# Mutating a minibinder against a DUF305 protein

The starting design is a 65-residue minibinder that lays its second helix across the helices of its target, a DUF305 domain-containing protein from an Actinomycetota bacterium.

Target: MRLRRLIAPTIALLPLVLSACSGHGAHGGAQPAATTETATGLGIDDDDVAFARGMIGHHQQAVEMADLALSPSAEASQTVRDLAVRIKAEQSPEIEQMTQWLVGWGQPVALADHDGHDMDKMTGMMTDEEMTQLAGAKGVGFDTLWLSLMIEHHRSAIEAASTAKTAGSDAGVIALADRIITS

Starting binder: RRRRRRRRFELRLPDGTTFPFDVDDDDEDIDEQIERFLETYDLDENSSRMIFELFRAYLKIRLAQ

Folding the sequences together gives this model.
Amino acid sequence: MRLRRLIAPTIALLPLVLSACSGHGAHGGAQPAATTETATGLGIDDDDVAFARGMIGHHQQAVEMADLALSPSAEASQTVRDLAVRIKAEQSPEIEQMTQWLVGWGQPVALADHDGHDMDKMTGMMTDEEMTQLAGAKGVGFDTLWLSLMIEHHRSAIEAASTAKTAGSDAGVIALADRIITS
Amino acid sequence: RRRRRRRRFELRLPDGTTFPFDVDDDDEDIDEQIERFLETYDLDENSSRMIFELFRAYLKIRLAQ
């Protein structure tokens, strides 16, 4: 008669490895500055990383603009609302894809505050003032402003994607760049 | 029959870029005129479908004003 063992879920406490702060006396002298070689991984192109990270922020703003158009307060036309739905449907999955690439490459999805990278500095992105103006607009005035701002926003995405096709190496990045240019 | 009425419309983007567009008000097919204009600037549907749709919607509003 063989006893059936019920395996209880083992809660593994991760030991907090307090590495001794032995760094106080360890000065190897010629220790190179923290190299980024492991951060980029083997075969990962810095241009692919820059594209993915920059385009996430760019796409997030497009989704925000689309949400403004879909808000009842905008009183946007059906034409503008239909375009906003399409933008969200197309760009939200692309944000997720690029996020998964950065995670898989061991790269941060957003850079630290001291990077100097700022969505307000990217060519063709809307400033806080423009986003505030858009949020306060209504009806035909909203439609006109939204379309003009979204045209500029989308053209800058195409320019960035065109650069990524020539500068990048990752086949997934190049395929996404092609889709951004044509879709 | 009336004289043909044509307007020179100037599409201005927020970045200051302008695109001249000569529109024929007597031609009933304003959509075809918009599409030919966009083709002239490589903004047609085959180049980028979203850009084409955005420009088409924008021009229709601006020409109605």

Binder residues Met50, Ile51, Leu54, Phe55, Ala57 and Tyr58 cover a largely hydrophobic target surface around Leu147, Ile151 and His154. The start of their helix meets the target's chain end, Ile181 to Ser183, while Leu13 and Pro14 add a flanking contact. Below, positions up to 65 belong to the binder and higher ones to the target.

All structures and binding changes here are computed, and none has been measured. Each design is built on, and compared with, the incumbent: the best design so far.

## p.Pro14Asn and p.Ser47Thr

Pro14 rests against Ser148 and Leu149, and Ser47 grazes the target's chain end. Would these swaps be an upgrade?

No, the prediction is more of a wash, so the incumbent stays. Asn14 trades those contacts for a hydrogen bond to Glu130, while Arg49 loses a backbone bond to Thr182. Gains and losses may cancel.

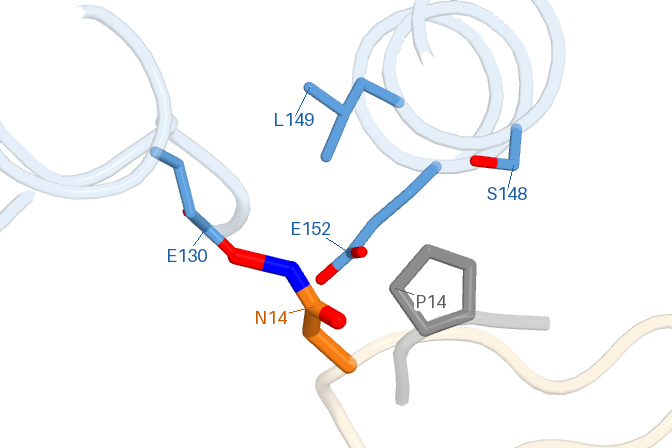
p.Pro14Asn near Glu130, Ser148 and Leu149, with the old side chain gray, the new one orange and target residues blue. In every panel, a dashed line is a polar contact in that particular model; the description keeps to bonds found in a majority of the models.

## p.Ser47Thr, p.Glu53Tyr and p.Leu54Trp

Ser47 and Glu53 make only glancing contacts, while Leu54 nestles against Trp146, Met150 and Ile151. Is there any binding benefit?

None: they are a large predicted liability, and no reliable complex emerges. Tryptophan may be too bulky here, though Tyr53 could also contribute.

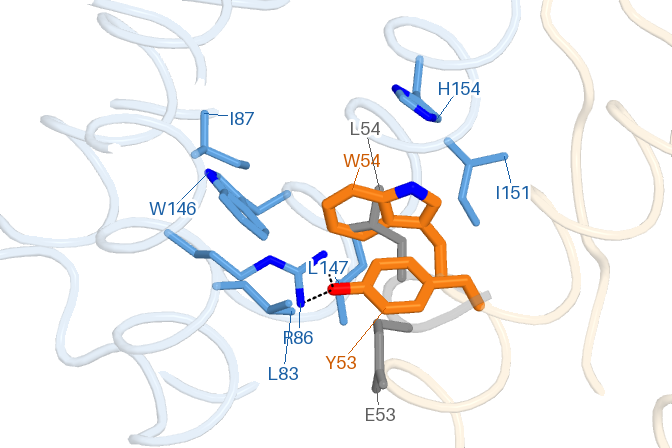
p.Leu54Trp and p.Glu53Tyr near Arg86, Trp146 and Ile151.

## p.Ser47Glu, p.Glu53Asp and p.Ala57Phe

Ala57 touches Leu147, while Ser47 and Glu53 skim the edge. Do these mutations sacrifice binding strength?

Yes, much predicted strength is sacrificed. The binder's placement becomes uncertain, perhaps because a ring cannot fit in alanine's space.

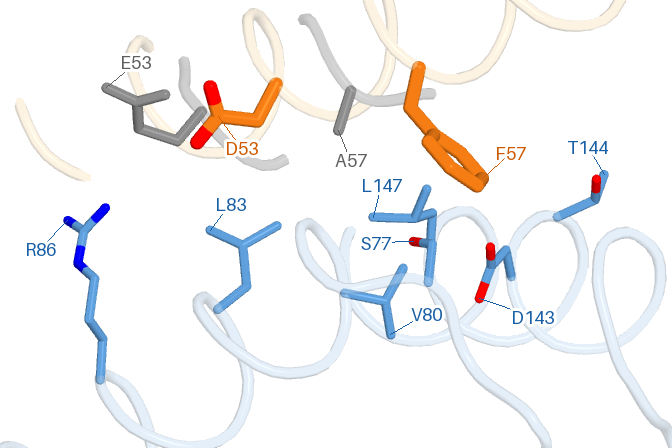
p.Ala57Phe and p.Glu53Asp, laid onto the earlier pose, near Leu83, Arg86 and Leu147.

## p.Ser47Ile, p.Glu53Leu and p.Ala57Lys

Ser47 brushes Thr182, Glu53 brushes Arg86, and Ala57 meets Leu147. Do these replacements weaken the interaction?

Yes, the modelled interaction weakens sharply, leaving no dependable pose. Lysine, like phenylalanine, may crowd position 57, but both designs also replace Glu53 and Ser47.

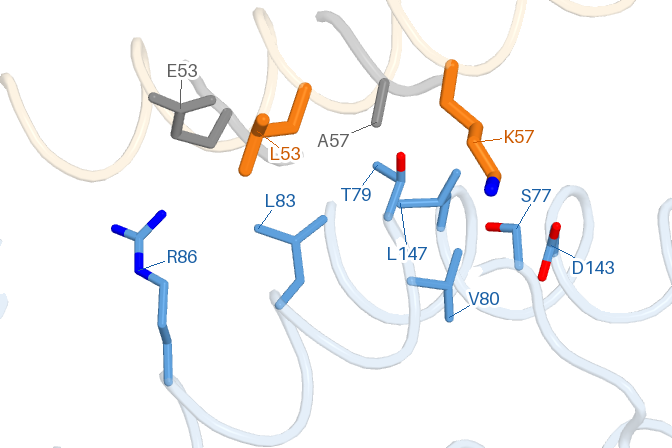
p.Ala57Lys and p.Glu53Leu, laid onto the earlier pose, near Leu83, Arg86 and Leu147.

## p.Asp15Ser and p.Asp31Ser

Asp15 grazes Glu152 and Arg155, and Asp31 has no lasting target contact. Suppose both become serine: is that an upgrade?

Yes, a predicted upgrade, and this design becomes the incumbent. Ser15 hydrogen-bonds to Glu152, Glu53 gains a salt bridge to Arg86, and Ser31 stays off the interface. Replacing an acid beside Glu152 plausibly relieves repulsion, although neither mutation is tested alone.

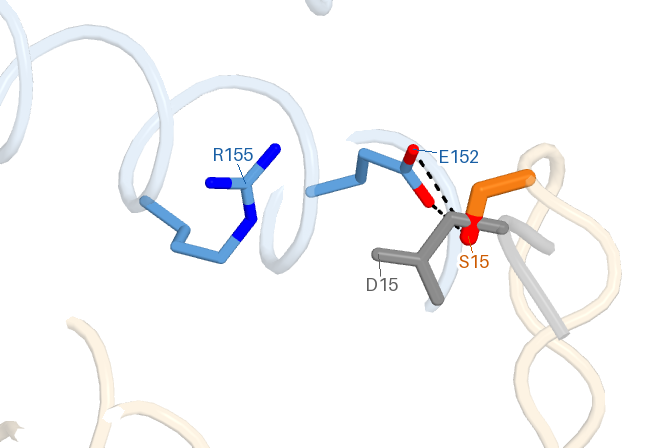
p.Asp15Ser beside Glu152 and Arg155.

## p.Arg4Asp, p.Leu43Ile and p.Ser48Gly

Arg4 is off the interface. Leu43 and Ser48 touch Ile158, and Ser48 shares a backbone hydrogen bond with Ile181. Is there any binding benefit?

Yes, a predicted benefit, so all three mutations join the incumbent. Ile43 keeps Ile158, and Asp4 makes no steady contact. Gly48 bonds to the backbones of both Ile181 and Thr182, and Arg49 regains its Thr182 bond. Glycine's flexibility may let the backbones approach, though credit is shared.

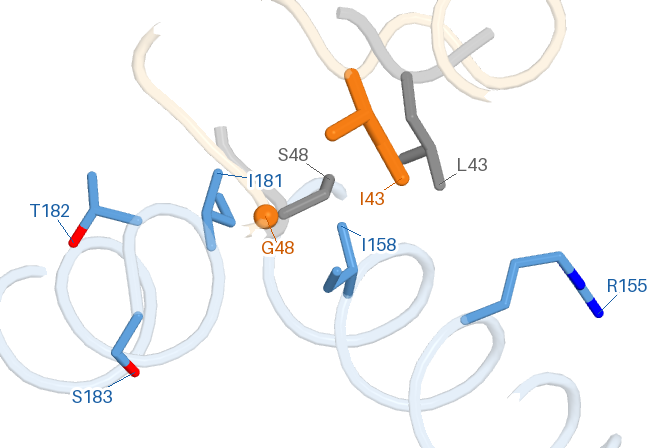
p.Ser48Gly and p.Leu43Ile near Ile158, Ile181 and Thr182.

## p.Ser47His, p.Tyr58Phe and p.Ile61Val

Ser47 now touches Ile181, Tyr58 covers Thr144 and Leu147, and Ile61 meets Asp143. Do these mutations sacrifice strength?

Yes, predicted strength falls. His47 loses contact, Phe58 exchanges Thr144 for Ile151, and Val61 hardly reaches the target. Both backbone bonds to Thr182 disappear, suggesting a looser hold at each end of the helix.

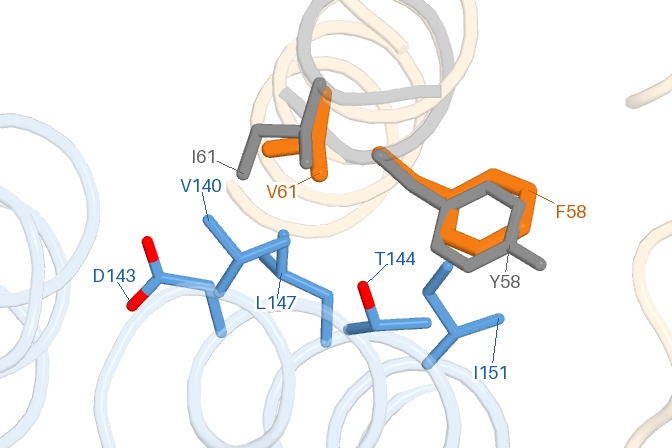
p.Tyr58Phe and p.Ile61Val near Asp143, Thr144, Leu147 and Ile151.

## p.Ser15Asp and p.Phe55Glu

Ser15 hydrogen-bonds to Glu152, and Phe55 lies against Ile151. Do two acids here weaken the interaction?

Yes, it is predicted to weaken greatly. Glu55 keeps Ile151 and forms a salt bridge with Arg155, but Asp15 loses its partner and the binder shifts. The bridge apparently cannot repay the lost ring and hydrogen bond.

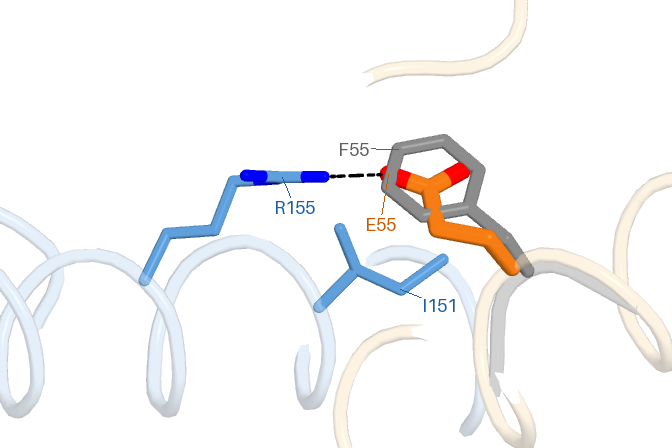
p.Phe55Glu beside Ile151 and Arg155.

## p.Leu11Tyr, p.Gly48Asp and p.Leu54Lys

Leu11 touches Ser148, Gly48 holds the target's chain end, and Leu54 sits amid Trp146, Leu147 and Met150. Would these swaps be an upgrade?

No, a steep predicted downgrade, with no trustworthy pose. Burying lysine's charge is probably costly, and Asp48 may disturb the backbone pairing.

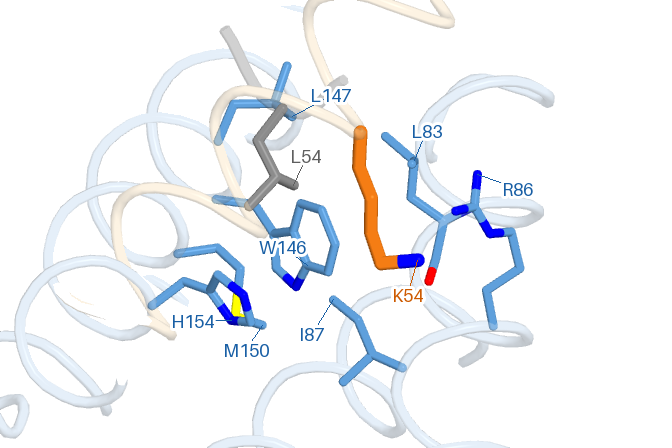
p.Leu54Lys, laid onto the earlier pose, among Trp146, Leu147 and Met150.

## p.Ile43Thr and p.Phe55Lys

Ile43 leans on Ile158, and Phe55 on Ile151. Is there any benefit from polar replacements?

None: they are a major predicted liability. Thr43 lets go of the target, and Tyr41 loses Arg155. Lys55 still reaches Ile151, but likely covers it less well than phenylalanine.

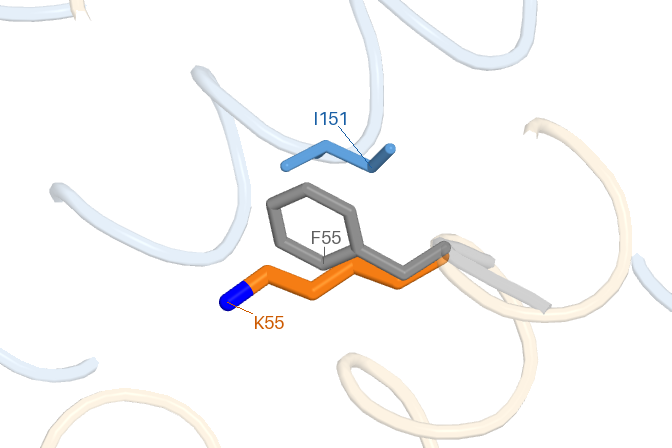
p.Phe55Lys beside Ile151.

## p.Leu11Val, p.Ser47Thr and p.Phe55Ile

These residues touch Ser148, Ile181 and Ile151, respectively. Do the mutations sacrifice strength?

Yes, some computed strength is lost. Val11 and Ile55 contact Ile151, but Leu13 no longer does, and Thr47 merely brushes Thr182. Hydrophobicity alone may not be enough at position 55.

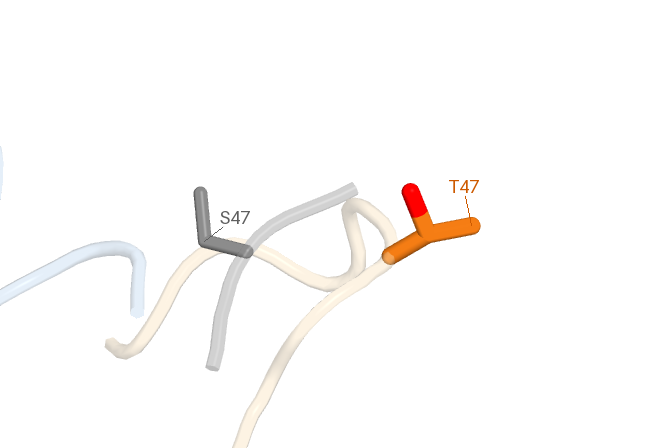
p.Ser47Thr, with the old binder laid onto the new pose and no target residue close enough to draw.

## p.Leu13Tyr, p.Pro14Ile and p.Leu54Phe

Leu13 touches Ser148 and Ile151, Pro14 meets Met126, Leu149 and Glu152, and Leu54 fills the central patch. Do larger residues weaken the interaction?

Yes, the predicted interaction weakens. Tyr13 and Ile14 move toward Glu130, while Phe54 adds Leu83 and Ile87. The extra contacts do not explain the decline; crowding or a displaced loop might.

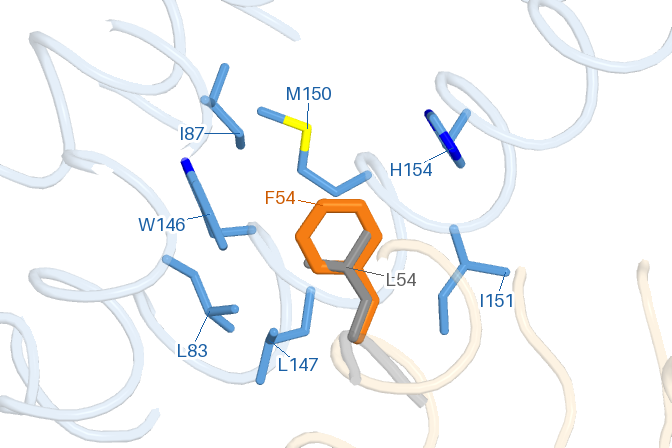
p.Leu54Phe among Leu83, Ile87, Trp146 and Met150.

## p.Leu13Arg and p.Ser47Glu

Leu13 rests against Ser148 and Ile151, and Ser47 against Ile181. Suppose both become charged: is that an upgrade?

No, a predicted downgrade. Glu47 keeps Ile181, but Arg13 only skims Glu152. Like tyrosine, arginine leaves Ile151, suggesting that leucine suits this spot better.

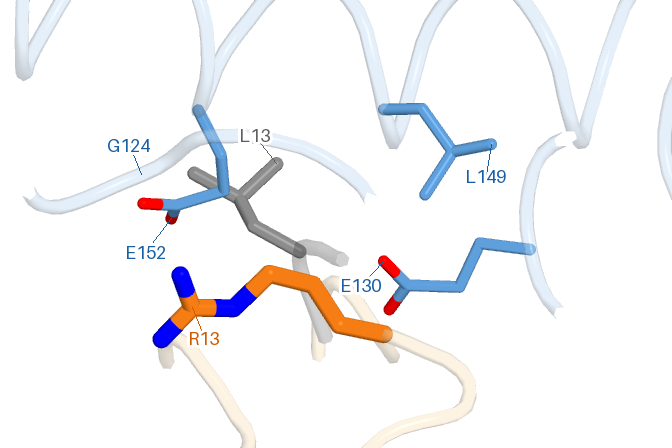
p.Leu13Arg near Glu130, Leu149 and Glu152, with the old binder laid onto the new pose.

## p.Pro14Leu and p.Met50Lys

Pro14 touches Met126, Leu149 and Glu152, while Met50 lies among Arg86, Ile87 and His154. Is there any binding benefit?

None: the pair is a predicted liability. Leu14 gains a backbone bond to Glu152 but leaves Leu149. Lys50 forms a salt bridge with Glu90 but abandons Arg86 and Ile87. The lost packing may outweigh the new polar bonds.

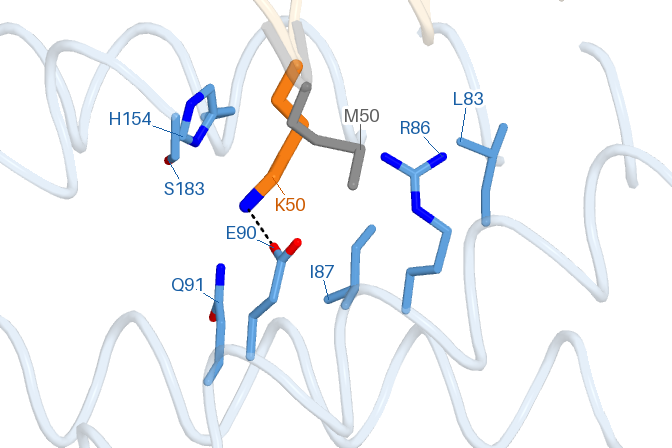
p.Met50Lys near Arg86, Ile87, Glu90 and His154.

## p.Met50Val, p.Phe55Trp and p.Ile61Met

Met50 reaches Arg86, Ile87 and His154, Phe55 meets Ile151, and Ile61 meets Asp143. Do these mutations sacrifice strength?

Yes, predicted strength drops heavily. Val50 loses Arg86, Trp55 keeps Ile151, and Met61 adds Leu147. Both backbone bonds to Thr182 vanish, perhaps because the altered shapes reseat the helix.

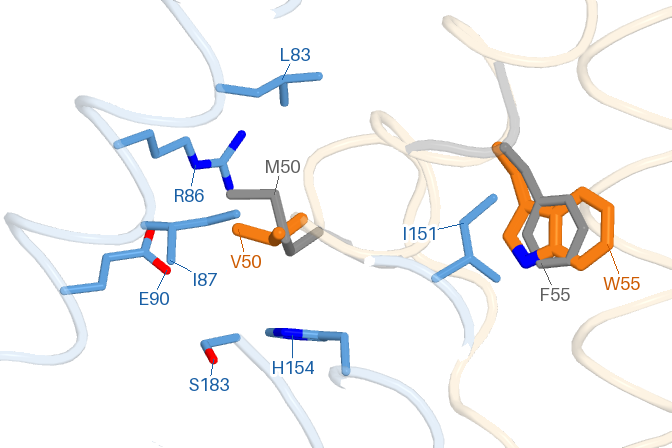
p.Met50Val and p.Phe55Trp near Ile87, Ile151 and His154.

## p.Arg12Ala, p.Met50Val and p.Ala57Gly

Arg12 grazes Ser148, Met50 lies by Ile87, and Ala57 touches Leu147. Does trimming them weaken the interaction?

Yes, it weakens in the model. Ala12 loses contact, Val50 keeps methionine's neighbours, and Gly57 scarcely meets Leu147. Gly48 loses both backbone bonds. Glycine at 57 may leave a gap and soften the helix.

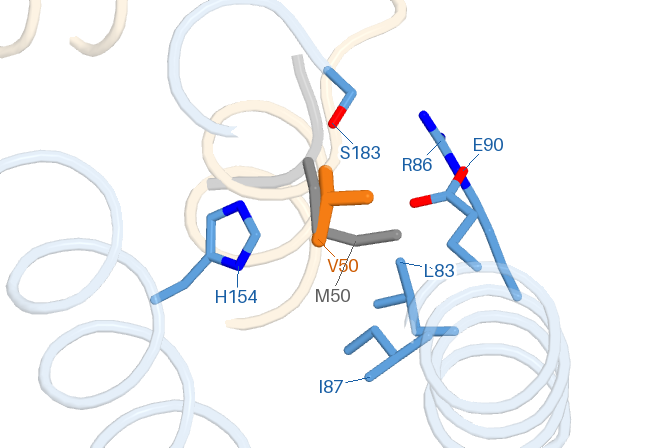
p.Met50Val among Arg86, Ile87 and His154.

## p.Ile43Val, p.Glu53Gln and p.Phe55Tyr

Ile43 touches Ile158, Glu53 skims Leu83 and Arg86, and Phe55 meets Ile151. Would these conservative swaps be an upgrade?

No, a large predicted downgrade. Gln53 and Tyr55 keep similar contacts, but Val43 loses Ile158 and Tyr41 loses Arg155. Valine, like threonine, seems too short, though both designs also replace Phe55.

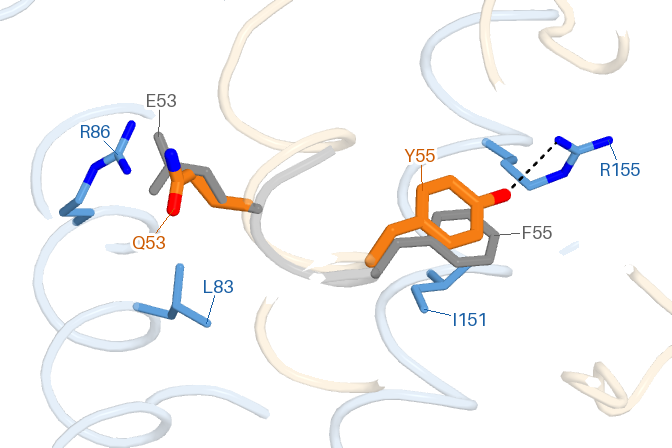
p.Phe55Tyr and p.Glu53Gln near Arg86, Ile151 and Arg155.

## p.Arg49Tyr and p.Gln65Trp

Arg49 touches Ser183 and bonds to Thr182 through its backbone, while Gln65 meets Val140. Is there any benefit from aromatics?

Essentially no benefit and no harm are predicted, so the incumbent stays. Both new residues preserve those contacts, probably because a backbone bond and a chain end tolerate varied side chains.

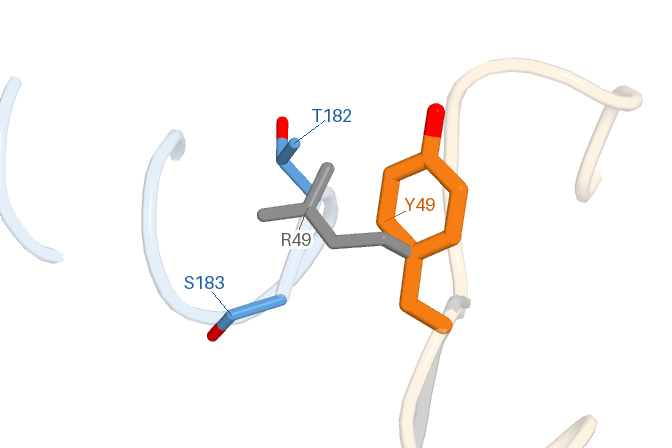
p.Arg49Tyr beside Thr182 and Ser183.

## What this target wants from a binder

The best design carries p.Arg4Asp, p.Asp15Ser, p.Asp31Ser, p.Leu43Ile and p.Ser48Gly. It has a confidently modelled interface and is predicted to bind better than the start.

Final binder: RRRDRRRRFELRLPSGTTFPFDVDDDDEDISEQIERFLETYDIDENSGRMIFELFRAYLKIRLAQ

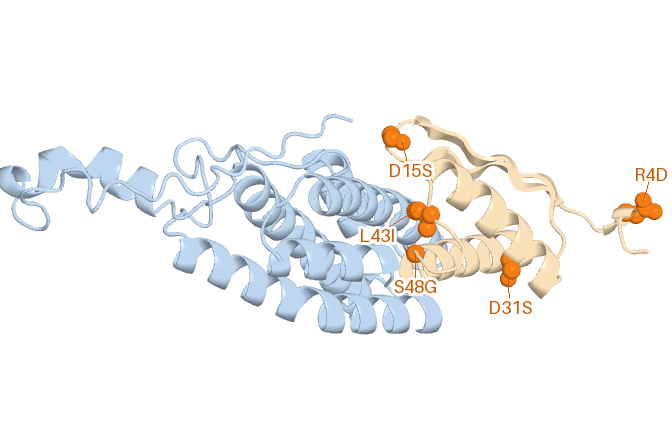
The final complex, with the target pale blue, the binder pale orange and mutated side chains as orange spheres.

Because mutations come in groups, preferences at single positions are inferences. The predictions favor a closely fitted hydrophobic helix face: Leu54 in the central patch, Met50 by Ile87, Phe55 against Ile151 and a small Ala57 against Leu147, supported by Ile51, Tyr58 and Ile61.

On the flanks, they favor Leu13 against Ile151, a neutral hydrogen-bonding Ser15 beside Glu152, and a hydrophobe at 43 long enough to reach Ile158. Gly48 and residue 49 pair with the target's backbone, and many poorer designs lose the bond between Gly48 and Thr182. Positions 49 and 65 appear tolerant.

The predictions argue against extra bulk at 54 or 57, replacing Phe55 or Glu53, an acid at 15, and trading hydrophobic packing for charge, even when a salt bridge forms.